Side-chain swaps in a minibinder against a LuxR family regulator

The target is a LuxR family transcriptional regulator from Clostridiaceae, possibly a single domain of it.

Target sequence: MIIENKKKEKLNETSSDYKIKKIIFFGLLLTNEKFNLTIRETQVLFEKYYRNSNGNEIAQKLNISQQTVKTHIKNVYSKLGVNSLKECRDLLKELLEKKD

Starting minibinder: SREEFVRAFEELFRELRRIAREKGLDYADELERLIRQFGKGMEKAREEYLEFLQEPREEQAERIMEEFMREFRRILRELREQ

Here is the predicted structure of the unmutated complex.
């Protein structure tokens, strides 16, 4: 609910809240056999979803090229079956915040 | 090696749950989903144990899980040192 309103505000990377969210995010996405995401793809997705980072910021943080980030995003969207950031965000909200 | 991954994951998960409680952070639903999803995936792998090992996708999945466990341990260490 309040997560959407806080996506503009970058989370403090040293906070326990941020670190626990990161572990849960990685765990739920990497153990989901339907998506088959790599750790690198999941790292890029985490930066996009929780930090709203642009390609240049992600490239600098992960020490990879901007073209590599672009390729990872394209692969992530394909593996998730989405075609836009909005669709991606909606899917992640369902996976991370809503349970059956 | 898969049983080693299961045991290692469960140990780290219990520690994460304990730390979250100590810090007053409410992640109960998310943590329950994580352990249930992990257990469900491991139940399928257990039934297809030998077949899973014979496929290239098995090696790729194992590598991914090793990287995840490494990251999991690193973040937990940082949480404990706070």

Nothing here has been measured in an experiment, so every structure and binding outcome is a prediction.

1. L79I sends computed binding sharply down. The binder's Leu79, in helix 3, rests against target Ser16, Lys19 and Ile20, and with isoleucine the complex cannot be placed reliably. Isoleucine is similarly hydrophobic but branches closer to the backbone, so shape probably matters here.

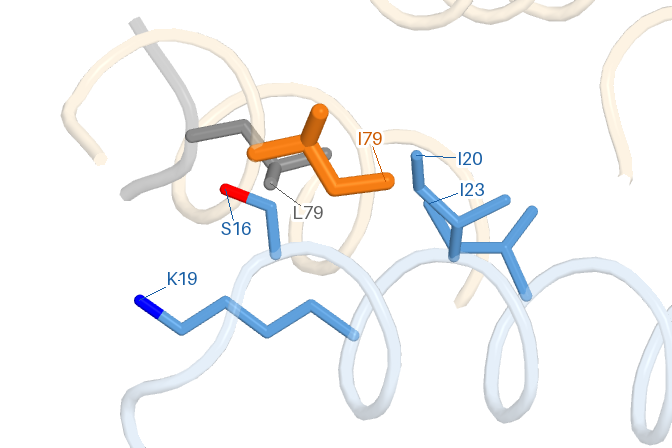
L79I overlaid on the earlier pose near target Ser16, Lys19, Ile20 and Ile23, with the old side chain gray, the new one orange and target residues blue. Dashes in these pictures mark polar contacts in a single prediction; the description keeps to bonds found in a majority of the models.

2. F72L is strongly disfavored by the calculation. Phe72 in binder helix 3 meets target Ile23, whereas the mutant has no dependable docking arrangement. Leucine keeps the site nonpolar but may be too small to fill the space the ring occupies.

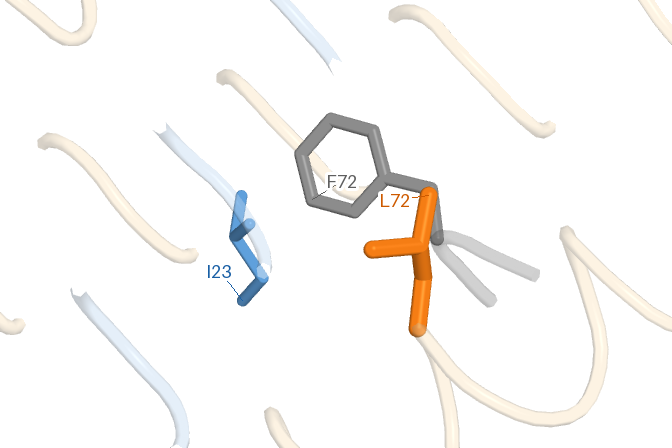
F72L beside target Ile23.

3. D29P gives a far poorer predicted binder. Asp29, early in binder helix 2, only grazes target Lys99, yet the swap leaves the binding mode uncertain. So faint a contact hardly explains the drop; proline's restricted backbone may be awkward in this particular design.

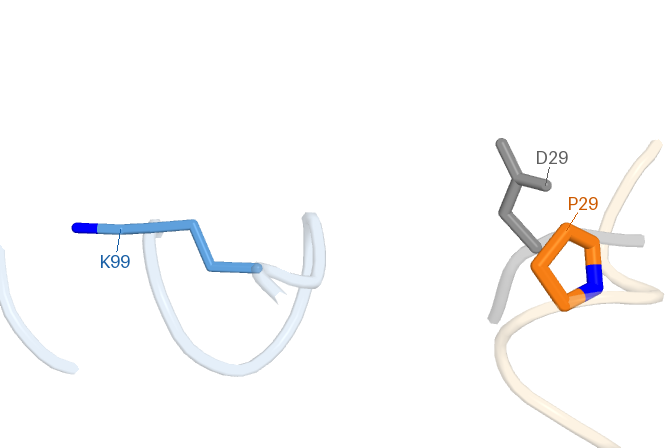
D29P with target Lys99.

4. E78P is far inferior by the score. Glu78 in binder helix 3 lies against target Lys19 and forms a salt bridge with it, while the mutant yields no trustworthy complex. Proline removes the negative charge and the backbone NH that a helix uses for hydrogen bonding, and either loss could matter.

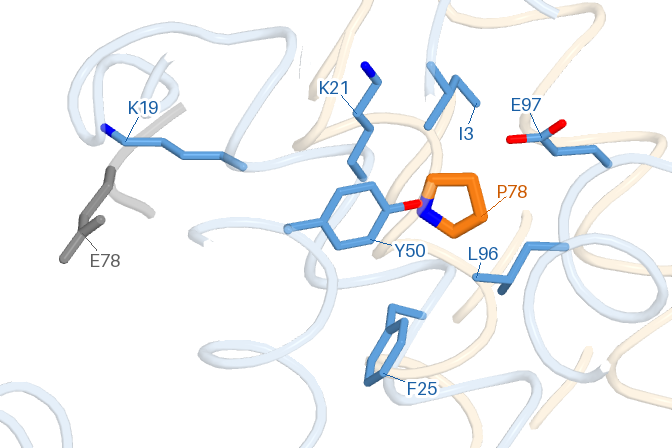
E78P overlaid on the earlier pose, with target residues including Lys19, Lys21 and Phe25.

5. With E67D, computed binding goes down steeply. Glu67 in binder helix 3 touches target Ile39, and the aspartate version has no well-defined placement. The charge is unchanged and the side chain is one methylene shorter, which suggests a loss of reach or a cost from aspartate's weaker helix preference.

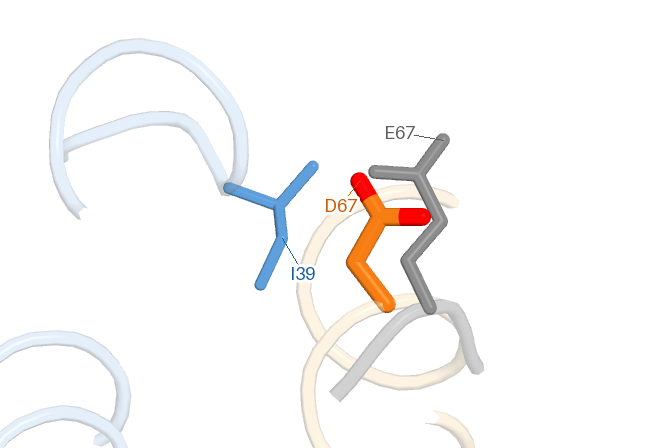
E67D overlaid on the earlier pose, next to target Ile39.

6. R36N is heavily disfavored by the calculation. Arg36 in binder helix 2 has no consistent partner on the target, but the mutant cannot be docked with confidence. The contacts do not explain this, though asparagine is generally a poorer helix former than arginine.

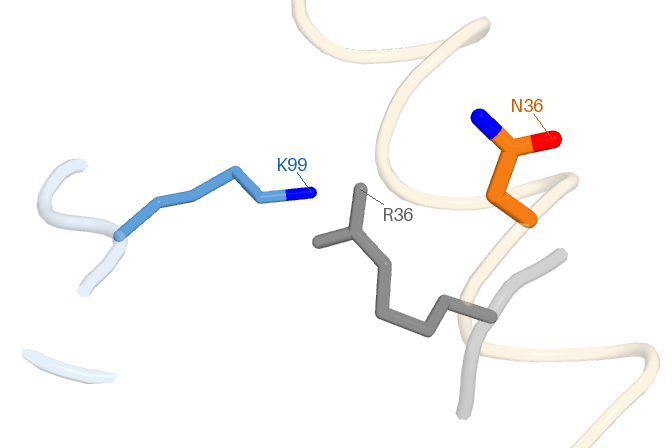
R36N overlaid on the earlier pose, with target Lys99.

7. E78R makes a much poorer predicted binder, so the starting sequence is still the best design so far. The binder's acidic partner for target Lys19 becomes a positive charge, and no reliable complex emerges. Repulsion is plausible, and loss of the salt bridge is a possible cause shared with E78P.

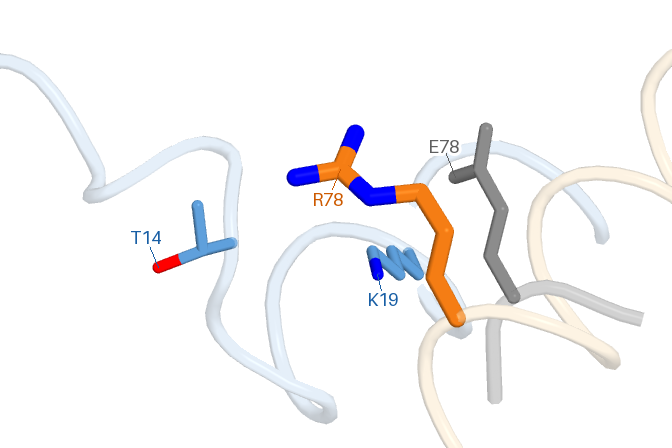
E78R overlaid on the earlier pose, near target Thr14 and Lys19.

8. I35R raises computed binding and is carried forward. Neither residue at this helix 2 position holds a lasting contact with the target. Elsewhere, binder Leu16 loses touch with target Ile20, and binder Tyr27 loses its hydrogen bond to the backbone of target Asp17. These losses do not account for the gain, which may arise within the binder itself.

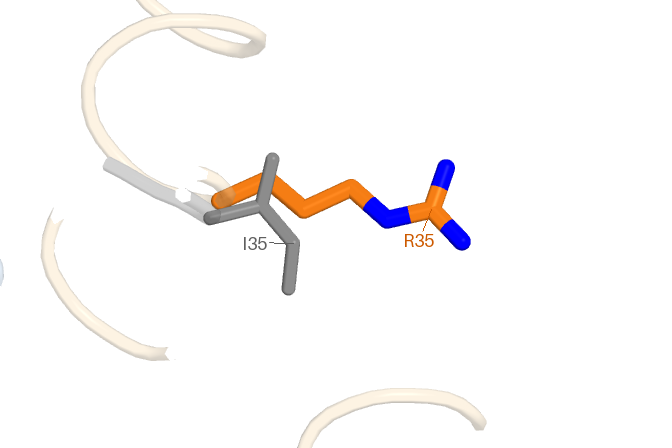
I35R, with no target residue close enough to draw.

9. G41M leaves computed binding about level with the best design so far and is not kept. Gly41 in binder helix 2 has no regular target contact, while methionine reaches target Thr31. Binder Gln37 also settles against that threonine, and binder Glu48 no longer sits near the like charge of target Glu33. These changes look helpful but bring no net benefit.

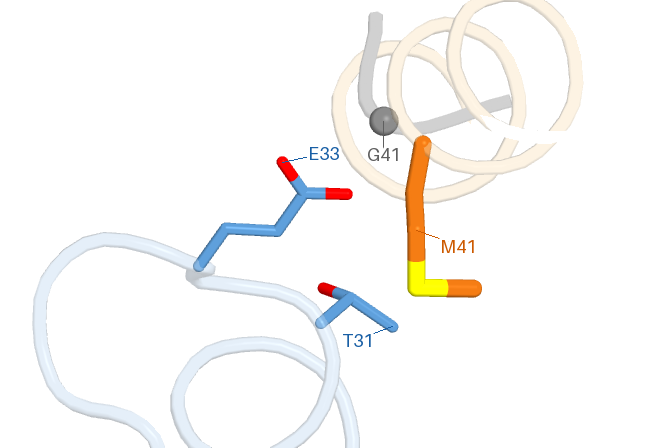
G41M with target Thr31 and Glu33.

10. K44H is neither favored nor disfavored by the calculation, and lysine stays. Lys44 in binder helix 2 leans on target Glu33 and forms a salt bridge with it. Histidine keeps the contact without the bridge, suggesting that this charge pair contributes little.

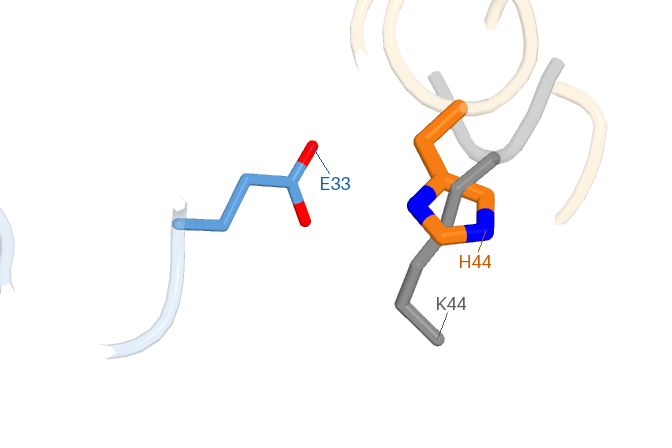
K44H beside target Glu33.

11. F52G produces a better predicted binder and joins I35R in the best design so far. This helix 2 position does not engage the target before or after the swap, and binder Leu34 loses its contact with target Leu28. Removing a bulky ring might let the binder's helices settle differently, but the contacts offer no explanation.

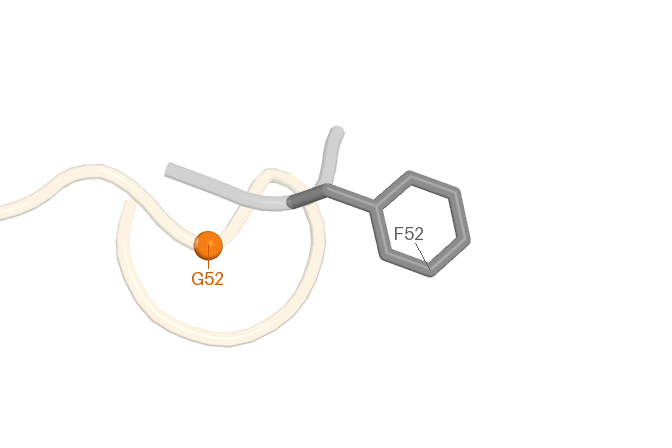
F52G with the old binder overlaid on the new pose and no target residue close enough to draw.

12. L34P is far inferior by the score. Leu34 in binder helix 2 lies over target Gly27. Proline touches both Gly27 and Leu28 of the target, and binder Arg33 gains a hydrogen bond to the backbone of target Leu95. However, binder Glu30 and Leu79 lose their respective contacts with target Ile24 and Ile20. A proline within the helix probably distorts it enough to loosen the fit elsewhere.

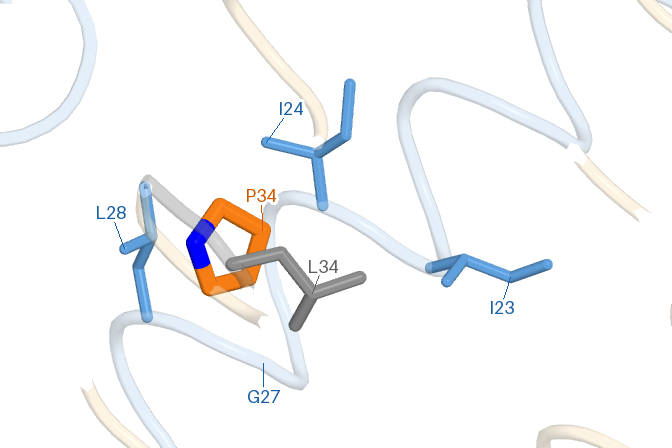
L34P among target Ile23, Ile24, Gly27 and Leu28.

13. Q82E lowers computed binding. The binder's terminal Gln82 hydrogen-bonds to the target's Thr14 backbone, Ser16 and Lys19, and also rests on that lysine. Glutamate keeps the bond to target Ser16 and forms a salt bridge with target Lys19, while binder Leu34 regains target Leu28. The backbone bond disappears, perhaps because glutamate lacks glutamine's side-chain donor, and the new charge pair apparently does not compensate.

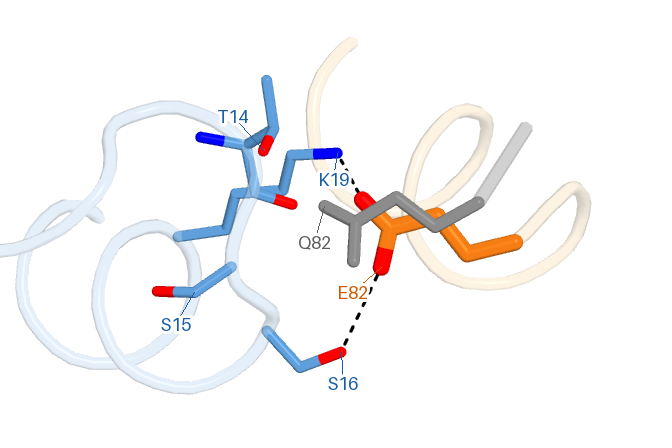
Q82E with target Thr14, Ser15, Ser16 and Lys19.

14. I64N is favored by the calculation and is kept alongside I35R and F52G. Ile64 in binder helix 3 simply touches target Leu30. Asparagine preserves that contact and adds hydrogen bonds to the backbones of target Leu30 and Leu37, a likely source of the gain, since its short amide can both donate and accept. Binder Arg33 also bonds to the backbone of target Glu97 and binder Phe68 reaches target Ile23, while binder Arg36 loses a salt bridge it had acquired with target Asp100.

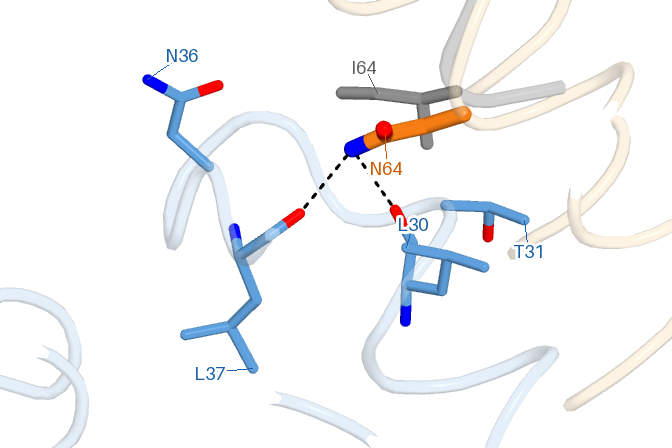
I64N with target Leu30, Thr31, Asn36 and Leu37.

15. After N64E, computed binding falls a long way. Glutamate gives up asparagine's bonds to target Leu30 and Leu37, instead contacting target Thr38 and Ile39 and bonding to the latter's backbone. Binder Met65 and Phe68 lose target Thr31 and Ile23, respectively. Binder Leu34 regains target Leu28, and binder Gln37 trades its bond to the target's Thr31 backbone for bonds to that residue's side chain and the target's Leu28 backbone. The longer, charged side chain seems unable to use asparagine's site, and the interface rearranges.

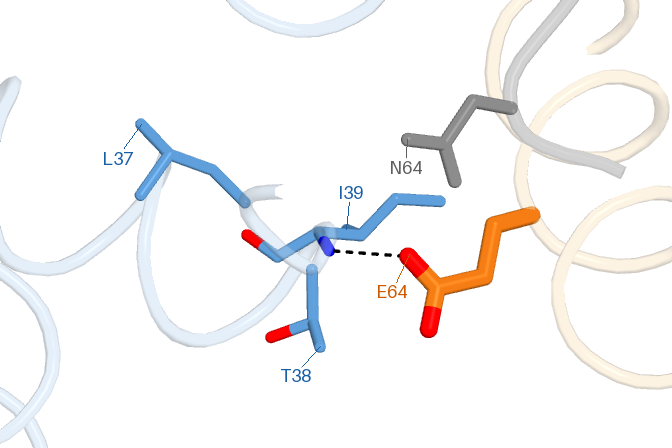
N64E with the old binder overlaid on the new pose, near target Leu37, Thr38 and Ile39.

16. E59R is about equal by the score and is not adopted. Position 59 lies in a binder loop, and neither glutamate nor arginine makes a persistent target contact, which is consistent with a charge reversal having little effect.

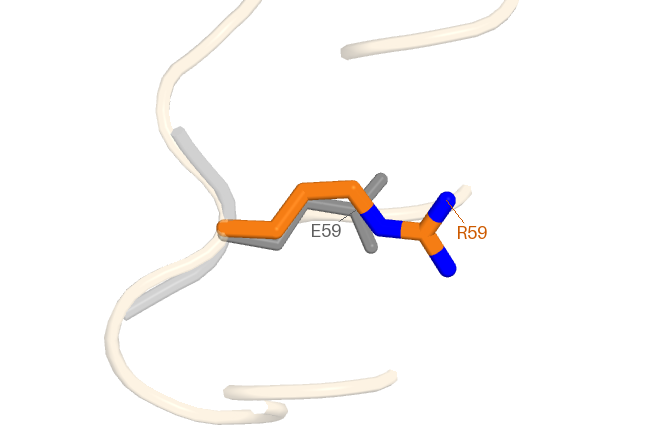
E59R, with no target residue near enough to show.

17. D29P, now made on the design carrying I35R+F52G+I64N, leaves computed binding essentially unchanged and is not kept. Here binder Asp29 touches target Lys98 and forms a salt bridge with it, and proline does neither. Binder Gln60 gains a contact with target Asn36, while binder Arg33 loses its bond to the backbone of target Glu97. The same swap is very costly in mutant 3, so its effect evidently depends on the rest of the binder.

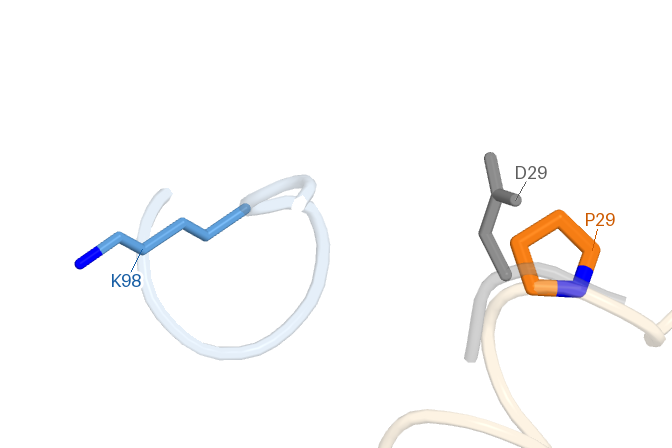
D29P beside target Lys98.

18. R74Q gives a comparable predicted binder, and arginine stays. Arg74 in binder helix 3 sits near the positive charge of target Lys22, and glutamine removes that pairing without finding a partner. Binder Asp26 gains a salt bridge with target Lys98, and binder Arg33 loses its bond to the backbone of target Leu96. The repulsion may be mild, or these changes may cancel.

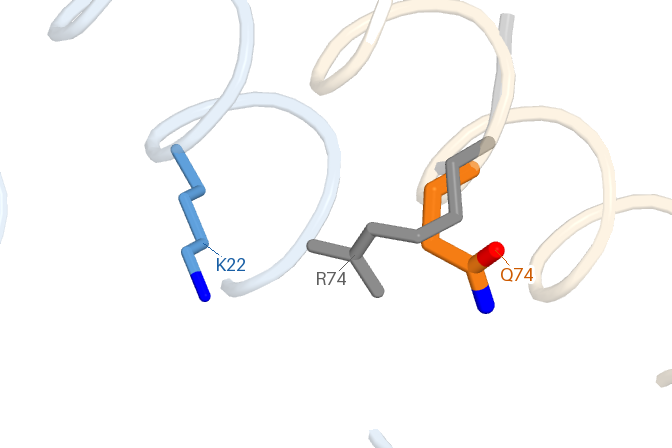
R74Q beside target Lys22.

The best design overall is I35R+F52G+I64N, a far better predicted binder than the start, with a confidently modelled interface.

Final sequence: SREEFVRAFEELFRELRRIAREKGLDYADELERLRRQFGKGMEKAREEYLEGLQEPREEQAERNMEEFMREFRRILRELREQ

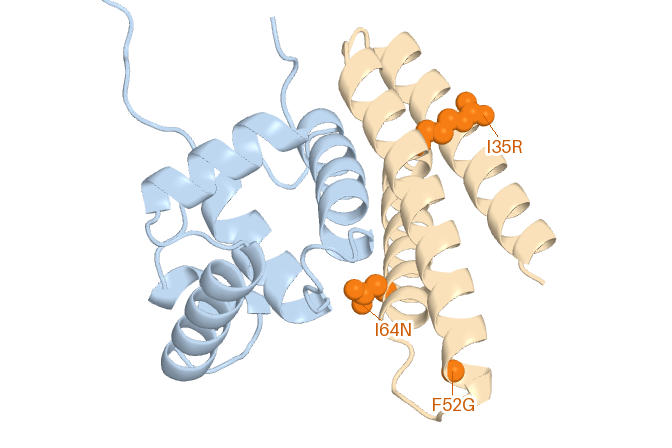
The whole final complex, with the target pale blue, the binder pale orange and the side chains changed by I35R+F52G+I64N as orange spheres.

For this target, the predictions favor nonpolar coverage of the helical face bearing Ile20, Ile23, Ile24, Phe26 and Gly27. The binder supplies it mainly through Leu16, Tyr27, Leu31, Leu34, Phe68, Phe72, Ile75 and Leu79. Where tested, shape appears to matter: leucine is preferred to isoleucine at 79, and phenylalanine to leucine at 72.

Around that patch, the calculation favors specific polar side chains on the binder. It prefers asparagine at 64, bonding to the backbone of target Leu30 and Leu37, and neutral glutamine at 82 near target Ser16. Glutamate is preferred at 67 beside target Ile39 and at 78 beside target Lys19, although the final model shows only packing at 78. Binder Arg35 and Gly52 are favored without direct contacts, as is Arg36 over asparagine in the starting design, so those preferences may not transfer to other scaffolds.

The predictions argue against proline at binder positions 34 and 78, arginine at 78, aspartate at 67 and glutamate at 64 or 82, while proline at 29 is tolerated only in the later design. An added contact or a relieved charge clash, as at binder positions 41 and 74, is not enough by itself to raise computed binding.